# Mutating a nanobody against a peptidoglycan binding-like domain

The surface this nanobody covers is made almost entirely of loops. One long loop presents a tryptophan, a glutamate, a leucine and a phenylalanine, with a second loop and the beginning of a helix nearby. The target is a peptidoglycan binding-like domain-containing protein from a Candidatus Nealsonbacteria bacterium.

Target sequence: MTIEELKVKIAEISAFIAQLKAQIAQLLEKEVTEEIPANYRFTINLEYGQTNDDVRYLQIFLKAQGQEIYPEGIVSGWFGPLTKKAVIHFQEKYAQDILVPWELTAGTGFVGQTTRDKINEILGN

Starting nanobody: QVQLVESGGGLVQAEGSLRLSCLVSGDISDEYLLGWYRQAPGKQREFVARIYNGVKIEYADSVRGRFTISKDNSKKTLYLQMGSLQPEDTAVYYCRLKQRREYWGQGTQVTVSS

Predicted complex (target, then binder):
């Protein structure tokens, strides 16, 4: 790879980094100003790859469960790898209520009925 | 109503292979457990392999590395590819679906001769 080719690649990476920094700043600002609506209930399945407000509320909830559940604490509205890992941690913490009904021994990262039931119970809704 | 129909059982020599099929008739919910269980004569029915919601696959230790579970959504069919079969694998194999209710197939006999 030539010096000129390396310079072009460095510029491309630098531009991508700048874009990611802007996205992080926007997400951090949104996180500070948003809460789960009063009496909100989780009523639909949530899973990897989704982007919506229900995912954002899930992330707010998972962040509130503490560092052992969601150490990154990112509230983006995008159900990505970190959100999935946090859901798995949550499911394993409450395995008796969430996983045992499905005869599972490990968390799935799929926010289905038993996961939603536990979340809604904790929220008091 | 859901119905499960197994096929693909039979007599096979030790070290041989079989593929079991389970045709699922009716509507599957968007959250489900679908899997294979087996019962040898004089023994309790035991877990073999299962898929939770198309994403989480689990195997019994006794079959791990020899059996592969898979699902073809377009054919509404669950498969169990069984390799390196041993006489101890002889059993009636049952397909199971769990969603709100639990459904079982009638079973298909697998006999592994030595």
């Amino acid at each position: 790879m030539t010096i000129e080719e390396l310079k072009v690649k460095i510029a491309e990476i630098s531009a991508f980094i700048a874009q990611l920094k802007a996205q992080i700043a926007q997400l951090l600002e949104k996180e500070v100003t948003e809460e789960i609506p009063a009496n909100y209930r989780f009523t639909i399945n949530l899973e990897y790859g989704q982007t919506n407000d229900d995912v954002r509320y899930l992330q707010i909830f998972l962040k509130a469960q503490g560092q052992e559940i969601y150490p990154e604490g990112i509230v983006s509205g995008w159900f990505g790898p970190l959100t999935k890992k946090a859901v798995i941690h949550f499911q394993e913490k409450y395995a008796q209520d969430i996983l045992v009904p499905w005869e599972l021994t490990a968390g799935t990262g799929f926010v289905g009925q038993t996961t939603r039931d536990k979340i809604n119970e904790i929220l008091g809704n | 109503q859901v119905q499960l129909v197994e096929s693909g059982g039979g007599l096979v020599q030790a070290e041989g292979s079989l593929r079991l099929s389970c045709l699922v008739s009716g509507d599957i919910s968007d959250e489900y457990l679908l899997g294979w269980y087996r019962q040898a004569p004089g023994k309790q029915r035991e877990f073999v392999a299962r898929i939770y919601n198309g994403v989480k696959i689990e195997y019994a230790d006794s079959v791990r590395g020899r059996f592969t579970i898979s699902k073809d959504n377009s054919k509404k069919t669950l498969y169990l590819q069984m390799g390196s079969l041993q006489p101890e694998d002889t059993a009636v194999y049952y397909c199971r679906l769990k969603q709100r209710r639990e459904y079982w197939g009638q079973g298909t006999q697998v006999t592994v001769s030595s």

All structures and binding outcomes here are computed predictions, and none has been measured. Residues are numbered sequentially along each chain, without an antibody numbering scheme.

The starting nanobody uses all three of its binding loops, or CDRs. In CDR1, Glu31 lies against target Trp102, Phe110 and Gly112, and Leu33 against target Trp102 and Glu103. In CDR2, Tyr52 covers target Trp102, Leu104 and Thr108, while Asn53 meets target Phe110. The target's Glu103 forms salt bridges with Arg50 of CDR2 and Arg96 of CDR3, and a hydrogen bond with framework Tyr37. Lys98 of CDR3 hydrogen-bonds to the target backbone at Pro101.

Every mutation is in the nanobody. Each variant is built from, and compared with, the current lead: the best design up to that point.

## Asp30→Val, Glu31→Gly and Tyr52→Val

The variant with Asp30→Val, Glu31→Gly and Tyr52→Val is predicted to bind far more weakly than the starting design, which remains the current lead. Binder Asp30 only grazes the target, but Glu31 and Tyr52 both lie against target Trp102, and Glu31 also hydrogen-bonds to the target backbone at Gln113. The variant cannot be placed reliably on the target, plausibly because glycine and valine leave much of this surface uncovered.

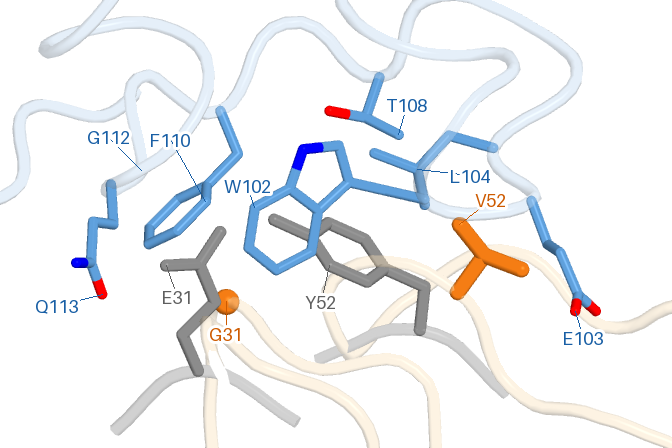
Tyr52→Val and Glu31→Gly near target Trp102, Leu104 and Phe110, with old side chains in gray, new ones in orange and target residues in blue. Dashes in these pictures mark polar contacts in a single prediction; the discussion ignores those that don't recur across predictions.

## Tyr32→Trp and Asn53→Arg

With Tyr32→Trp and Asn53→Arg, predicted affinity rises, and this variant becomes the current lead. Binder Arg53 keeps the contact with target Phe110 and adds a salt bridge to target Glu47. Arginine suits such a site because it can lie along an aromatic ring while its charged tip reaches an acid. Binder Lys56 also comes to rest on target Leu104.

In CDR1, tryptophan at position 32 merely brushes target Trp102, as tyrosine does. The salt bridge is therefore the likelier explanation, although the two mutations are not tested apart.

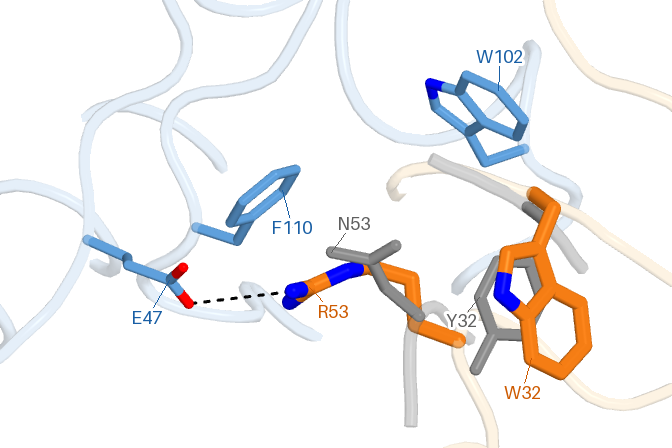
Asn53→Arg and Tyr32→Trp with target Glu47, Trp102 and Phe110.

## Leu33→Phe, Arg50→Thr and Arg96→Gln

Combining Leu33→Phe, Arg50→Thr and Arg96→Gln is predicted to weaken binding greatly. In the current lead, all three residues meet target Glu103, the leucine by packing and the arginines through polar contacts. No dependable complex emerges for the variant. Removing two positive charges may leave that glutamate poorly compensated, and the larger phenylalanine may crowd it.

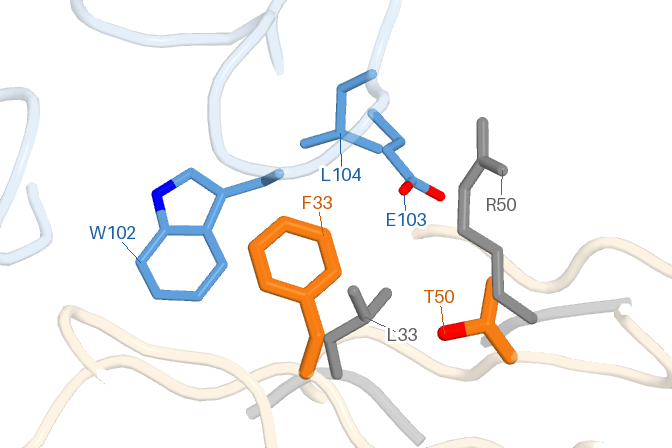
Leu33→Phe and Arg50→Thr beside target Trp102, Glu103 and Leu104.

## Leu34→Met, Val55→Ile and Lys56→Gln

The modelled interface improves with Leu34→Met, Val55→Ile and Lys56→Gln, and all three are carried forward. In CDR2, Val55 has no consistent target contact, whereas isoleucine, one carbon larger, reaches target Thr108 and Phe110. Binder Lys56 rests on target Leu104 and Thr108. Glutamine keeps the leucine contact and hydrogen-bonds to the target backbone at Thr105 and Ala106.

An amide can both donate and accept hydrogen bonds, which suits a loop with exposed backbone groups. Either CDR2 mutation could contribute. Binder position 34 makes no lasting contact before or after, though an indirect effect is possible.

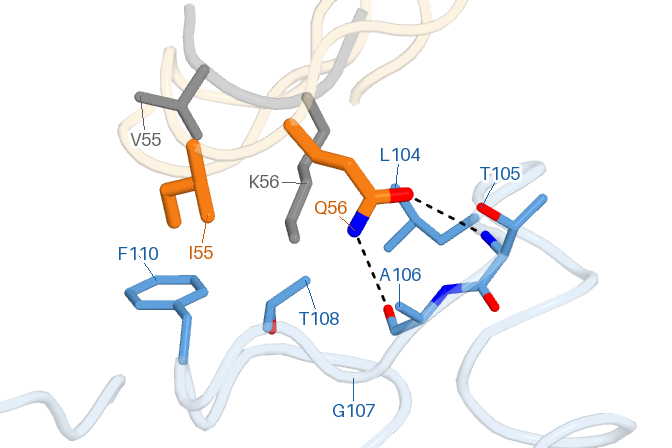
Lys56→Gln and Val55→Ile with target Leu104, Thr105, Ala106, Thr108 and Phe110.

## Arg53→Lys and Lys98→Ile

Arg53→Lys with Lys98→Ile scores far below the current lead. Binder Lys53 still touches target Phe110 but lacks the salt bridge to target Glu47, so keeping the charge does not guarantee keeping the interaction. Binder Lys98 lies against target Trp102 in this lead, and isoleucine does likewise.

The changes spread to CDR1: Glu31 loses a hydrogen bond to target Trp102, and Leu33 loses contact with target Glu103. A close approach of like charges between binder Asp30 and target Glu47 also disappears, apparently without offsetting the losses.

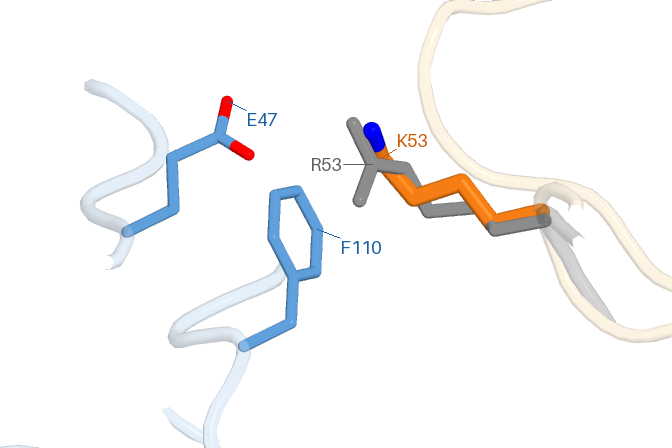
Arg53→Lys beside target Glu47 and Phe110.

## Ile57→Thr, Glu58→Leu, Arg100→Asn and Arg101→Gly

Together, Ile57→Thr, Glu58→Leu, Arg100→Asn and Arg101→Gly are predicted to strengthen binding, and the variant takes over as the current lead. Binder position 58 skims target Thr105 as either glutamate or leucine. Position 57 in CDR2 and positions 100 and 101 in CDR3 have no persistent target contact in either design. The contacts do not explain this gain.

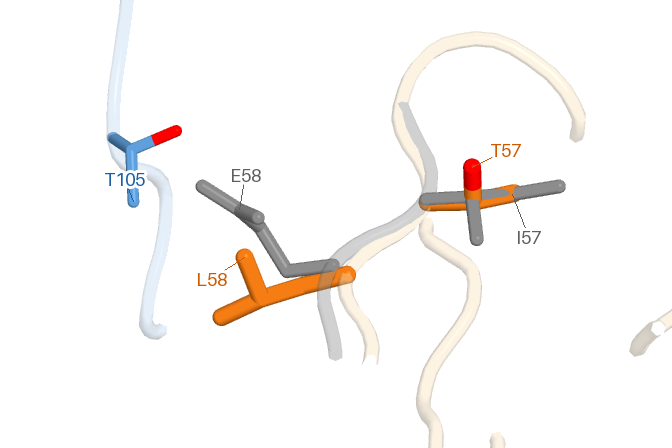
Glu58→Leu and Ile57→Thr with target Thr105.

## Arg53→Asn, Gly54→Asp and Gln56→Lys

Predicted affinity falls with Arg53→Asn, Gly54→Asp and Gln56→Lys, so the current lead stays. Two of these CDR2 mutations restore starting residues. Asn53 gives up the salt bridge to target Glu47 and only grazes target Phe110. Lys56 lies on target Leu104 and Thr108 without glutamine's backbone hydrogen bonds. Binder Asp54, like the glycine it replaces, finds no regular partner. The result supports a role for the lost polar contacts without separating their effects.

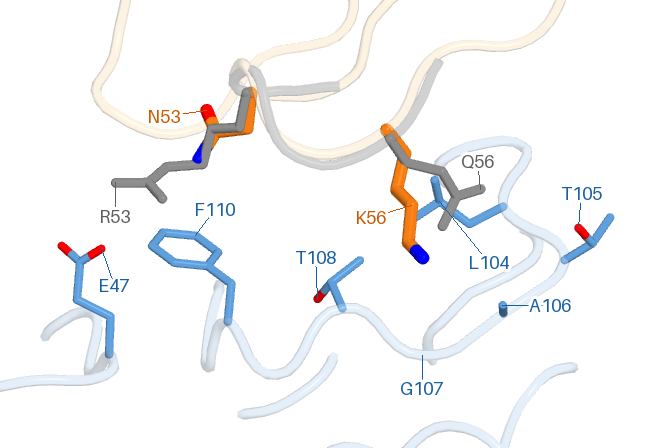
Gln56→Lys and Arg53→Asn with target Glu47, Leu104, Thr105, Ala106 and Phe110.

## Glu31→Asn and Lys98→Tyr

The modelled interface deteriorates sharply with Glu31→Asn and Lys98→Tyr. In the current lead, Glu31 hydrogen-bonds to target Trp102 and the backbone of target Gln113, while Lys98 bonds to the backbone of target Pro101. The variant's position on the target is uncertain. Asparagine may be too short to span glutamate's contacts, and a rigid tyrosine may be unable to follow lysine's path.

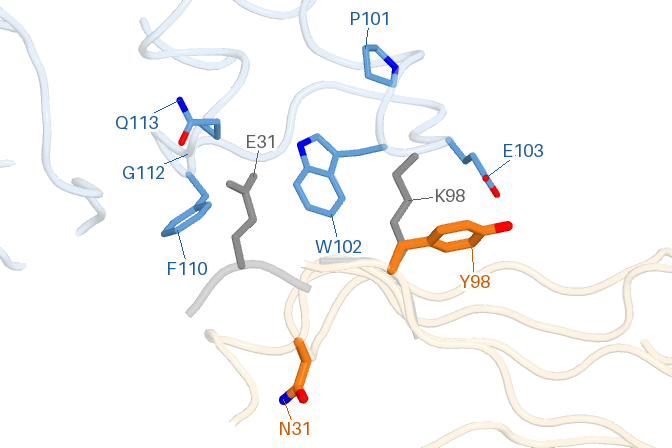
Glu31→Asn and Lys98→Tyr, overlaid on the lead's pose, with target Pro101, Trp102 and Gln113.

## Arg50→Lys, Arg53→Ile, Gln56→Phe and Lys98→Arg

A variant carrying Arg50→Lys, Arg53→Ile, Gln56→Phe and Lys98→Arg is predicted to bind much more weakly. It yields no trustworthy pose, so only chemistry offers an explanation. Isoleucine cannot form the salt bridge to target Glu47, and a phenylalanine side chain cannot replace the hydrogen bonds to target Thr105 and Ala106. The other two mutations preserve charge but alter the reach of groups that bond to the target backbone.

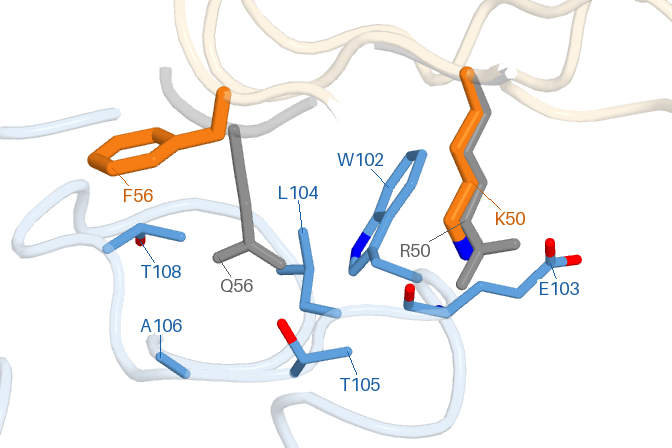
Gln56→Phe and Arg50→Lys, overlaid on the lead's pose, with target Glu103, Leu104, Thr105 and Ala106.

## Tyr52→Arg, Arg53→Lys, Ile55→Glu and Leu58→Ile

With Tyr52→Arg, Arg53→Lys, Ile55→Glu and Leu58→Ile, predicted affinity falls steeply. Between them, the lead's Tyr52 and Ile55 cover target Trp102, Leu104, Thr108 and Phe110. Charged side chains are costly to bury against such a largely nonpolar patch, which may be why no clear binding mode is found. The arginine that pairs with target Glu47 is also gone.

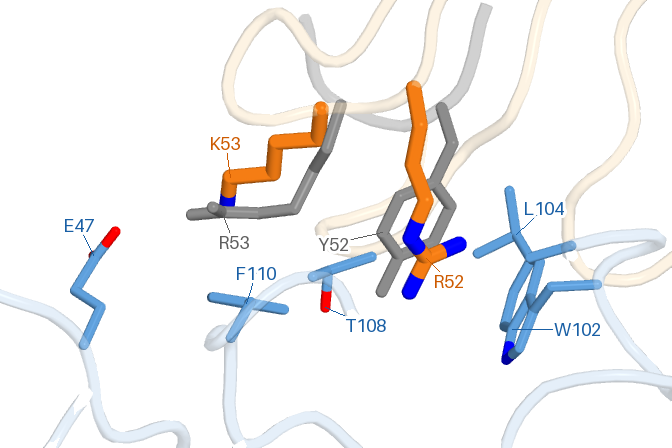
Tyr52→Arg and Arg53→Lys with target Glu47, Trp102, Leu104 and Phe110.

## Asp30→Thr, Tyr52→Ile and Gln99→Trp

The combination of Asp30→Thr, Tyr52→Ile and Gln99→Trp scores far below the current lead. There, Asp30 hydrogen-bonds to target Asn45, and Gln99 of CDR3 lightly touches target Trp102. The variant has no reliable placement. Isoleucine is hydrophobic but lacks the broad ring that binder Tyr52 offers to target Trp102 and Leu104, although the other mutations may also contribute.

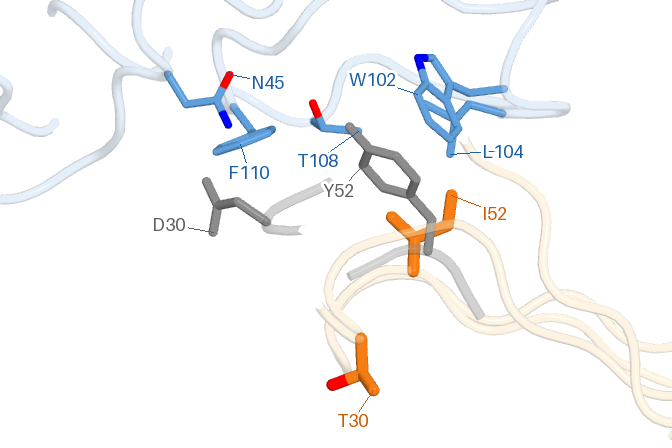
Tyr52→Ile and Asp30→Thr, overlaid on the lead's pose, with target Asn45, Trp102 and Leu104.

## Arg50→Tyr and Gln99→Tyr

Introducing Arg50→Tyr and Gln99→Tyr is predicted to weaken binding severely. The lead's Arg50 lies against target Glu103 and hydrogen-bonds to its backbone, whereas Gln99 is peripheral. Losing the arginine is thus the more obvious suspect, but the modelled complex is too uncertain to show what either tyrosine does.

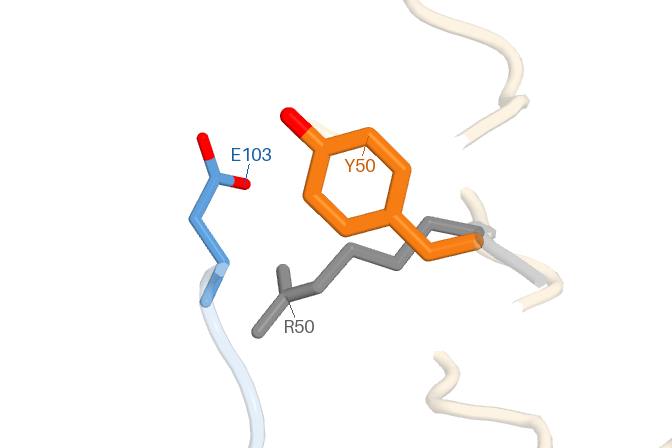
Arg50→Tyr, overlaid on the lead's pose, beside target Glu103.

## Leu33→Val, Tyr52→Ile, Arg53→Tyr and Gln56→Tyr

Under Leu33→Val, Tyr52→Ile, Arg53→Tyr and Gln56→Tyr, the modelled interface deteriorates greatly, leaving no credible pose. The first two mutations shrink side chains that rest on target Trp102. The others put bulky rings where the lead has a salt bridge to target Glu47 and hydrogen bonds to the target backbone. Both packing and polar pairing probably suffer.

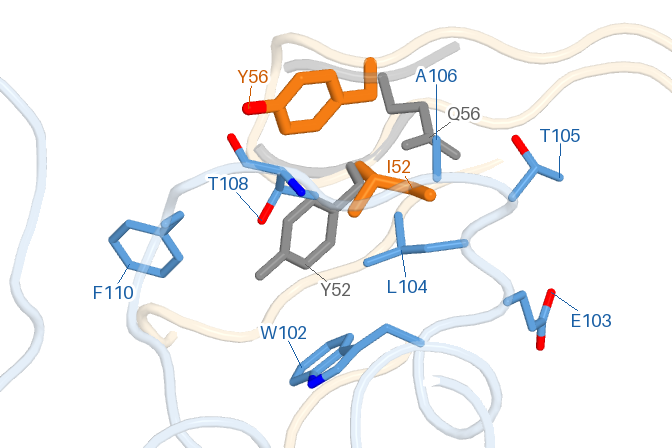
Gln56→Tyr and Tyr52→Ile, overlaid on the lead's pose, with target Trp102, Leu104, Thr105 and Ala106.

## Asp30→Pro, Tyr52→Phe, Leu58→Tyr and Arg96→Leu

The variant with Asp30→Pro, Tyr52→Phe, Leu58→Tyr and Arg96→Leu is predicted to bind far more weakly, and its orientation is unresolved. Phenylalanine removes only the hydroxyl of binder Tyr52, but this does not show that the hydroxyl is essential. Leucine at binder position 96 cannot form the salt bridge to target Glu103, and proline replaces the partner of target Asn45 while constraining CDR1.

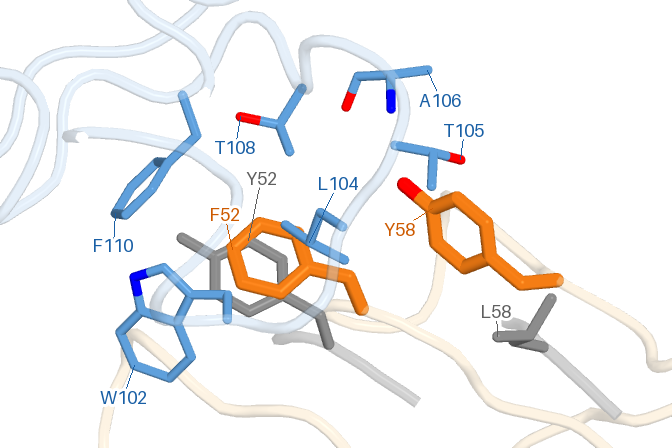
Tyr52→Phe and Leu58→Tyr with target Trp102, Leu104, Thr105 and Thr108.

## Trp32→Tyr, Arg53→Asn, Gln56→Lys and Leu58→Glu

Four reversions, Trp32→Tyr, Arg53→Asn, Gln56→Lys and Leu58→Glu, give a variant that scores far below the current lead. Binder positions 32 and 58 make only glancing contacts, while Arg53 and Gln56 bond to target Glu47 and the target backbone, respectively. Losing those bonds is a plausible cost. Yet this variant lacks a convincing pose although all four residues occur in the starting design, which suggests that their effects depend on the surrounding sequence.

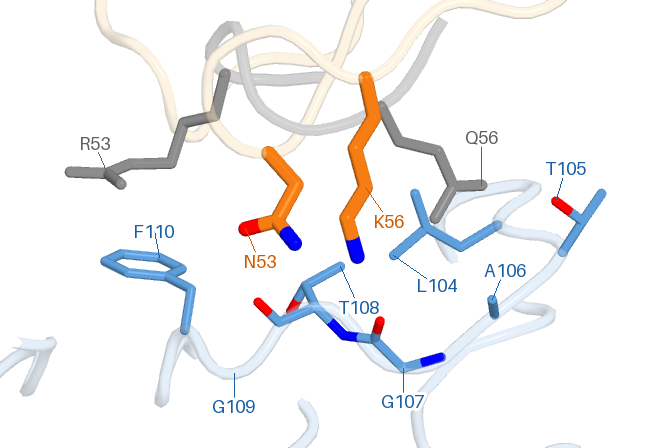
Arg53→Asn and Gln56→Lys, overlaid on the lead's pose, with target Leu104, Thr105, Ala106 and Phe110.

## Arg50→Met, Tyr52→Val and Ile55→Ser

Predicted affinity falls a long way with Arg50→Met, Tyr52→Val and Ile55→Ser, and no well-defined complex results. Methionine retains much of arginine's length but offers target Glu103 neither a charge nor a side-chain hydrogen-bond donor. Valine and serine probably leave CDR2 with too little nonpolar surface to cover target Leu104, Thr108 and Phe110.

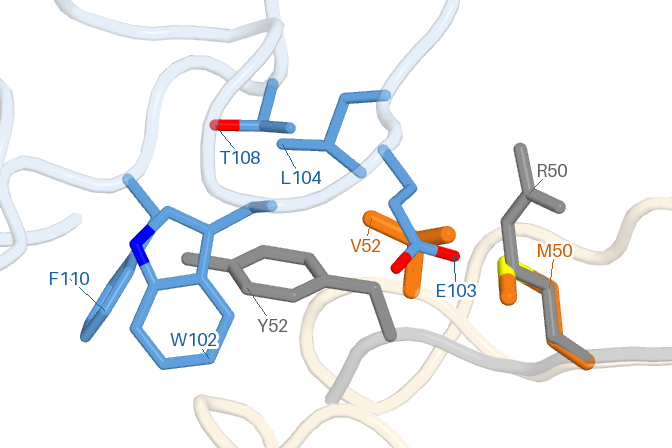
Tyr52→Val and Arg50→Met, overlaid on the lead's pose, with target Trp102, Glu103, Leu104 and Thr108.

## Tyr52→Trp, Leu58→His, Lys98→Phe and Gln99→Phe

The aromatic mutations Tyr52→Trp, Leu58→His, Lys98→Phe and Gln99→Phe are predicted to weaken binding greatly. The new contacts cannot be read with confidence. Tryptophan may fit poorly in the space binder Tyr52 occupies, and phenylalanine cannot reproduce the lysine's hydrogen bond to target Pro101. An aromatic target surface does not necessarily reward more rings.

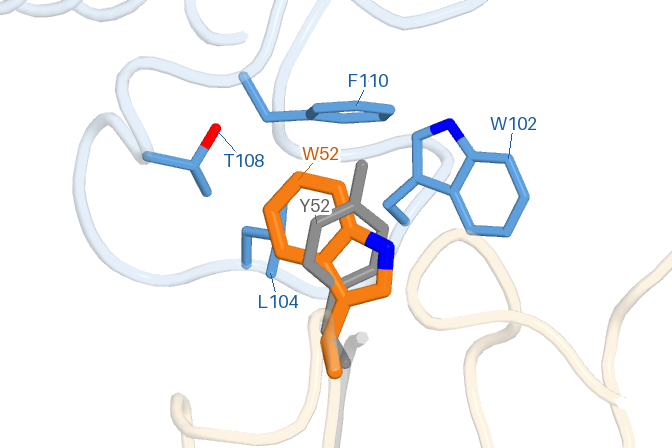
Tyr52→Trp, overlaid on the lead's pose, with target Trp102, Leu104, Thr108 and Phe110.

## Ile55→Asn, Arg96→Asn and Gln99→Tyr

The modelled interface deteriorates severely with Ile55→Asn, Arg96→Asn and Gln99→Tyr. In the current lead, Ile55 sits against target Thr108 and Phe110, and Arg96 pairs with target Glu103. The variant finds no settled position. Asparagine is plausibly too polar for the first role, and it lacks the length and charge for the second. The tyrosine's effect is unknown.

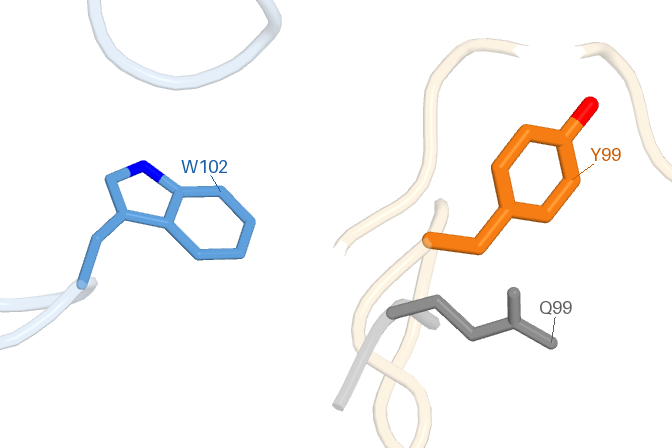
Gln99→Tyr beside target Trp102.

## Tyr52→Met, Leu58→Ile and Lys98→Thr

With Tyr52→Met, Leu58→Ile and Lys98→Thr, the nanobody is predicted to bind much more weakly and cannot be positioned reliably. Flexible methionine may be a poor substitute for a flat ring against target Trp102 and Leu104, and threonine is probably too short to reach the backbone of target Pro101. The current lead is retained.

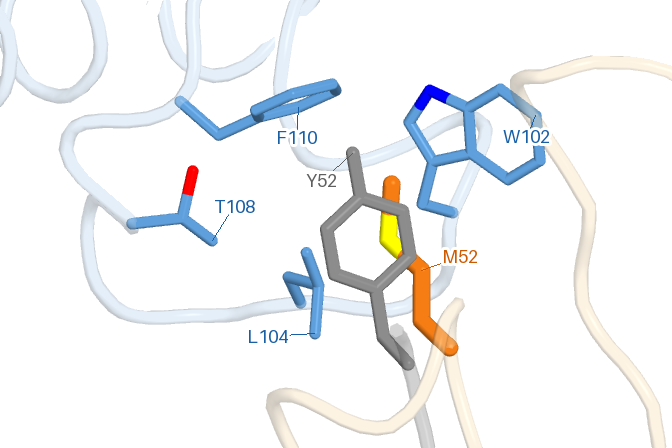
Tyr52→Met with target Trp102, Leu104, Thr108 and Phe110.

## The resulting design

The best design combines Tyr32→Trp, Leu34→Met, Asn53→Arg, Val55→Ile, Lys56→Gln, Ile57→Thr, Glu58→Leu, Arg100→Asn and Arg101→Gly. It is predicted to bind far more tightly than the starting nanobody, and its interface is modelled with confidence.

Final sequence: QVQLVESGGGLVQAEGSLRLSCLVSGDISDEWLMGWYRQAPGKQREFVARIYRGIQTLYADSVRGRFTISKDNSKKTLYLQMGSLQPEDTAVYYCRLKQNGEYWGQGTQVTVSS

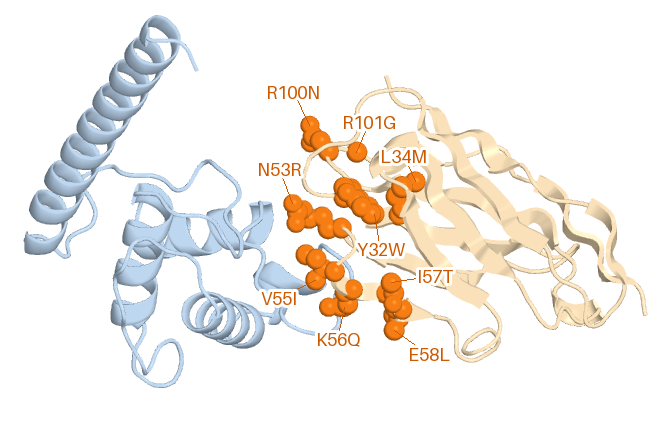
The whole final complex, with the target in pale blue, the nanobody in pale orange and side chains that differ from the start as orange spheres.

## What this target wants from a binder

The predictions favor a binder that covers target Trp102 and supplies positive charge around target Glu103. Binder Glu31, Leu33 and Tyr52 do the first job, and Arg50 and Arg96 do the second. Hydrogen bonds extend this core, from binder Asp30 to target Asn45, and from binder Glu31 and Lys98 to the target backbone at Gln113 and Pro101.

In CDR2, the predictions also favor arginine at 53 to reach target Glu47 while touching Phe110, isoleucine at 55 to cover target Thr108 and Phe110, and glutamine at 56 to bond with the target backbone at Thr105 and Ala106.

They disfavor removing the arginines around target Glu103, placing polar side chains at binder position 55 or rings at 56, and replacing binder Glu31, Tyr52, Arg53 or Lys98. Even variants containing conservative replacements at the last three positions fare poorly. Because every variant changes several residues, these preferences are inferred from groups of mutations, and the contribution of any single side chain remains untested.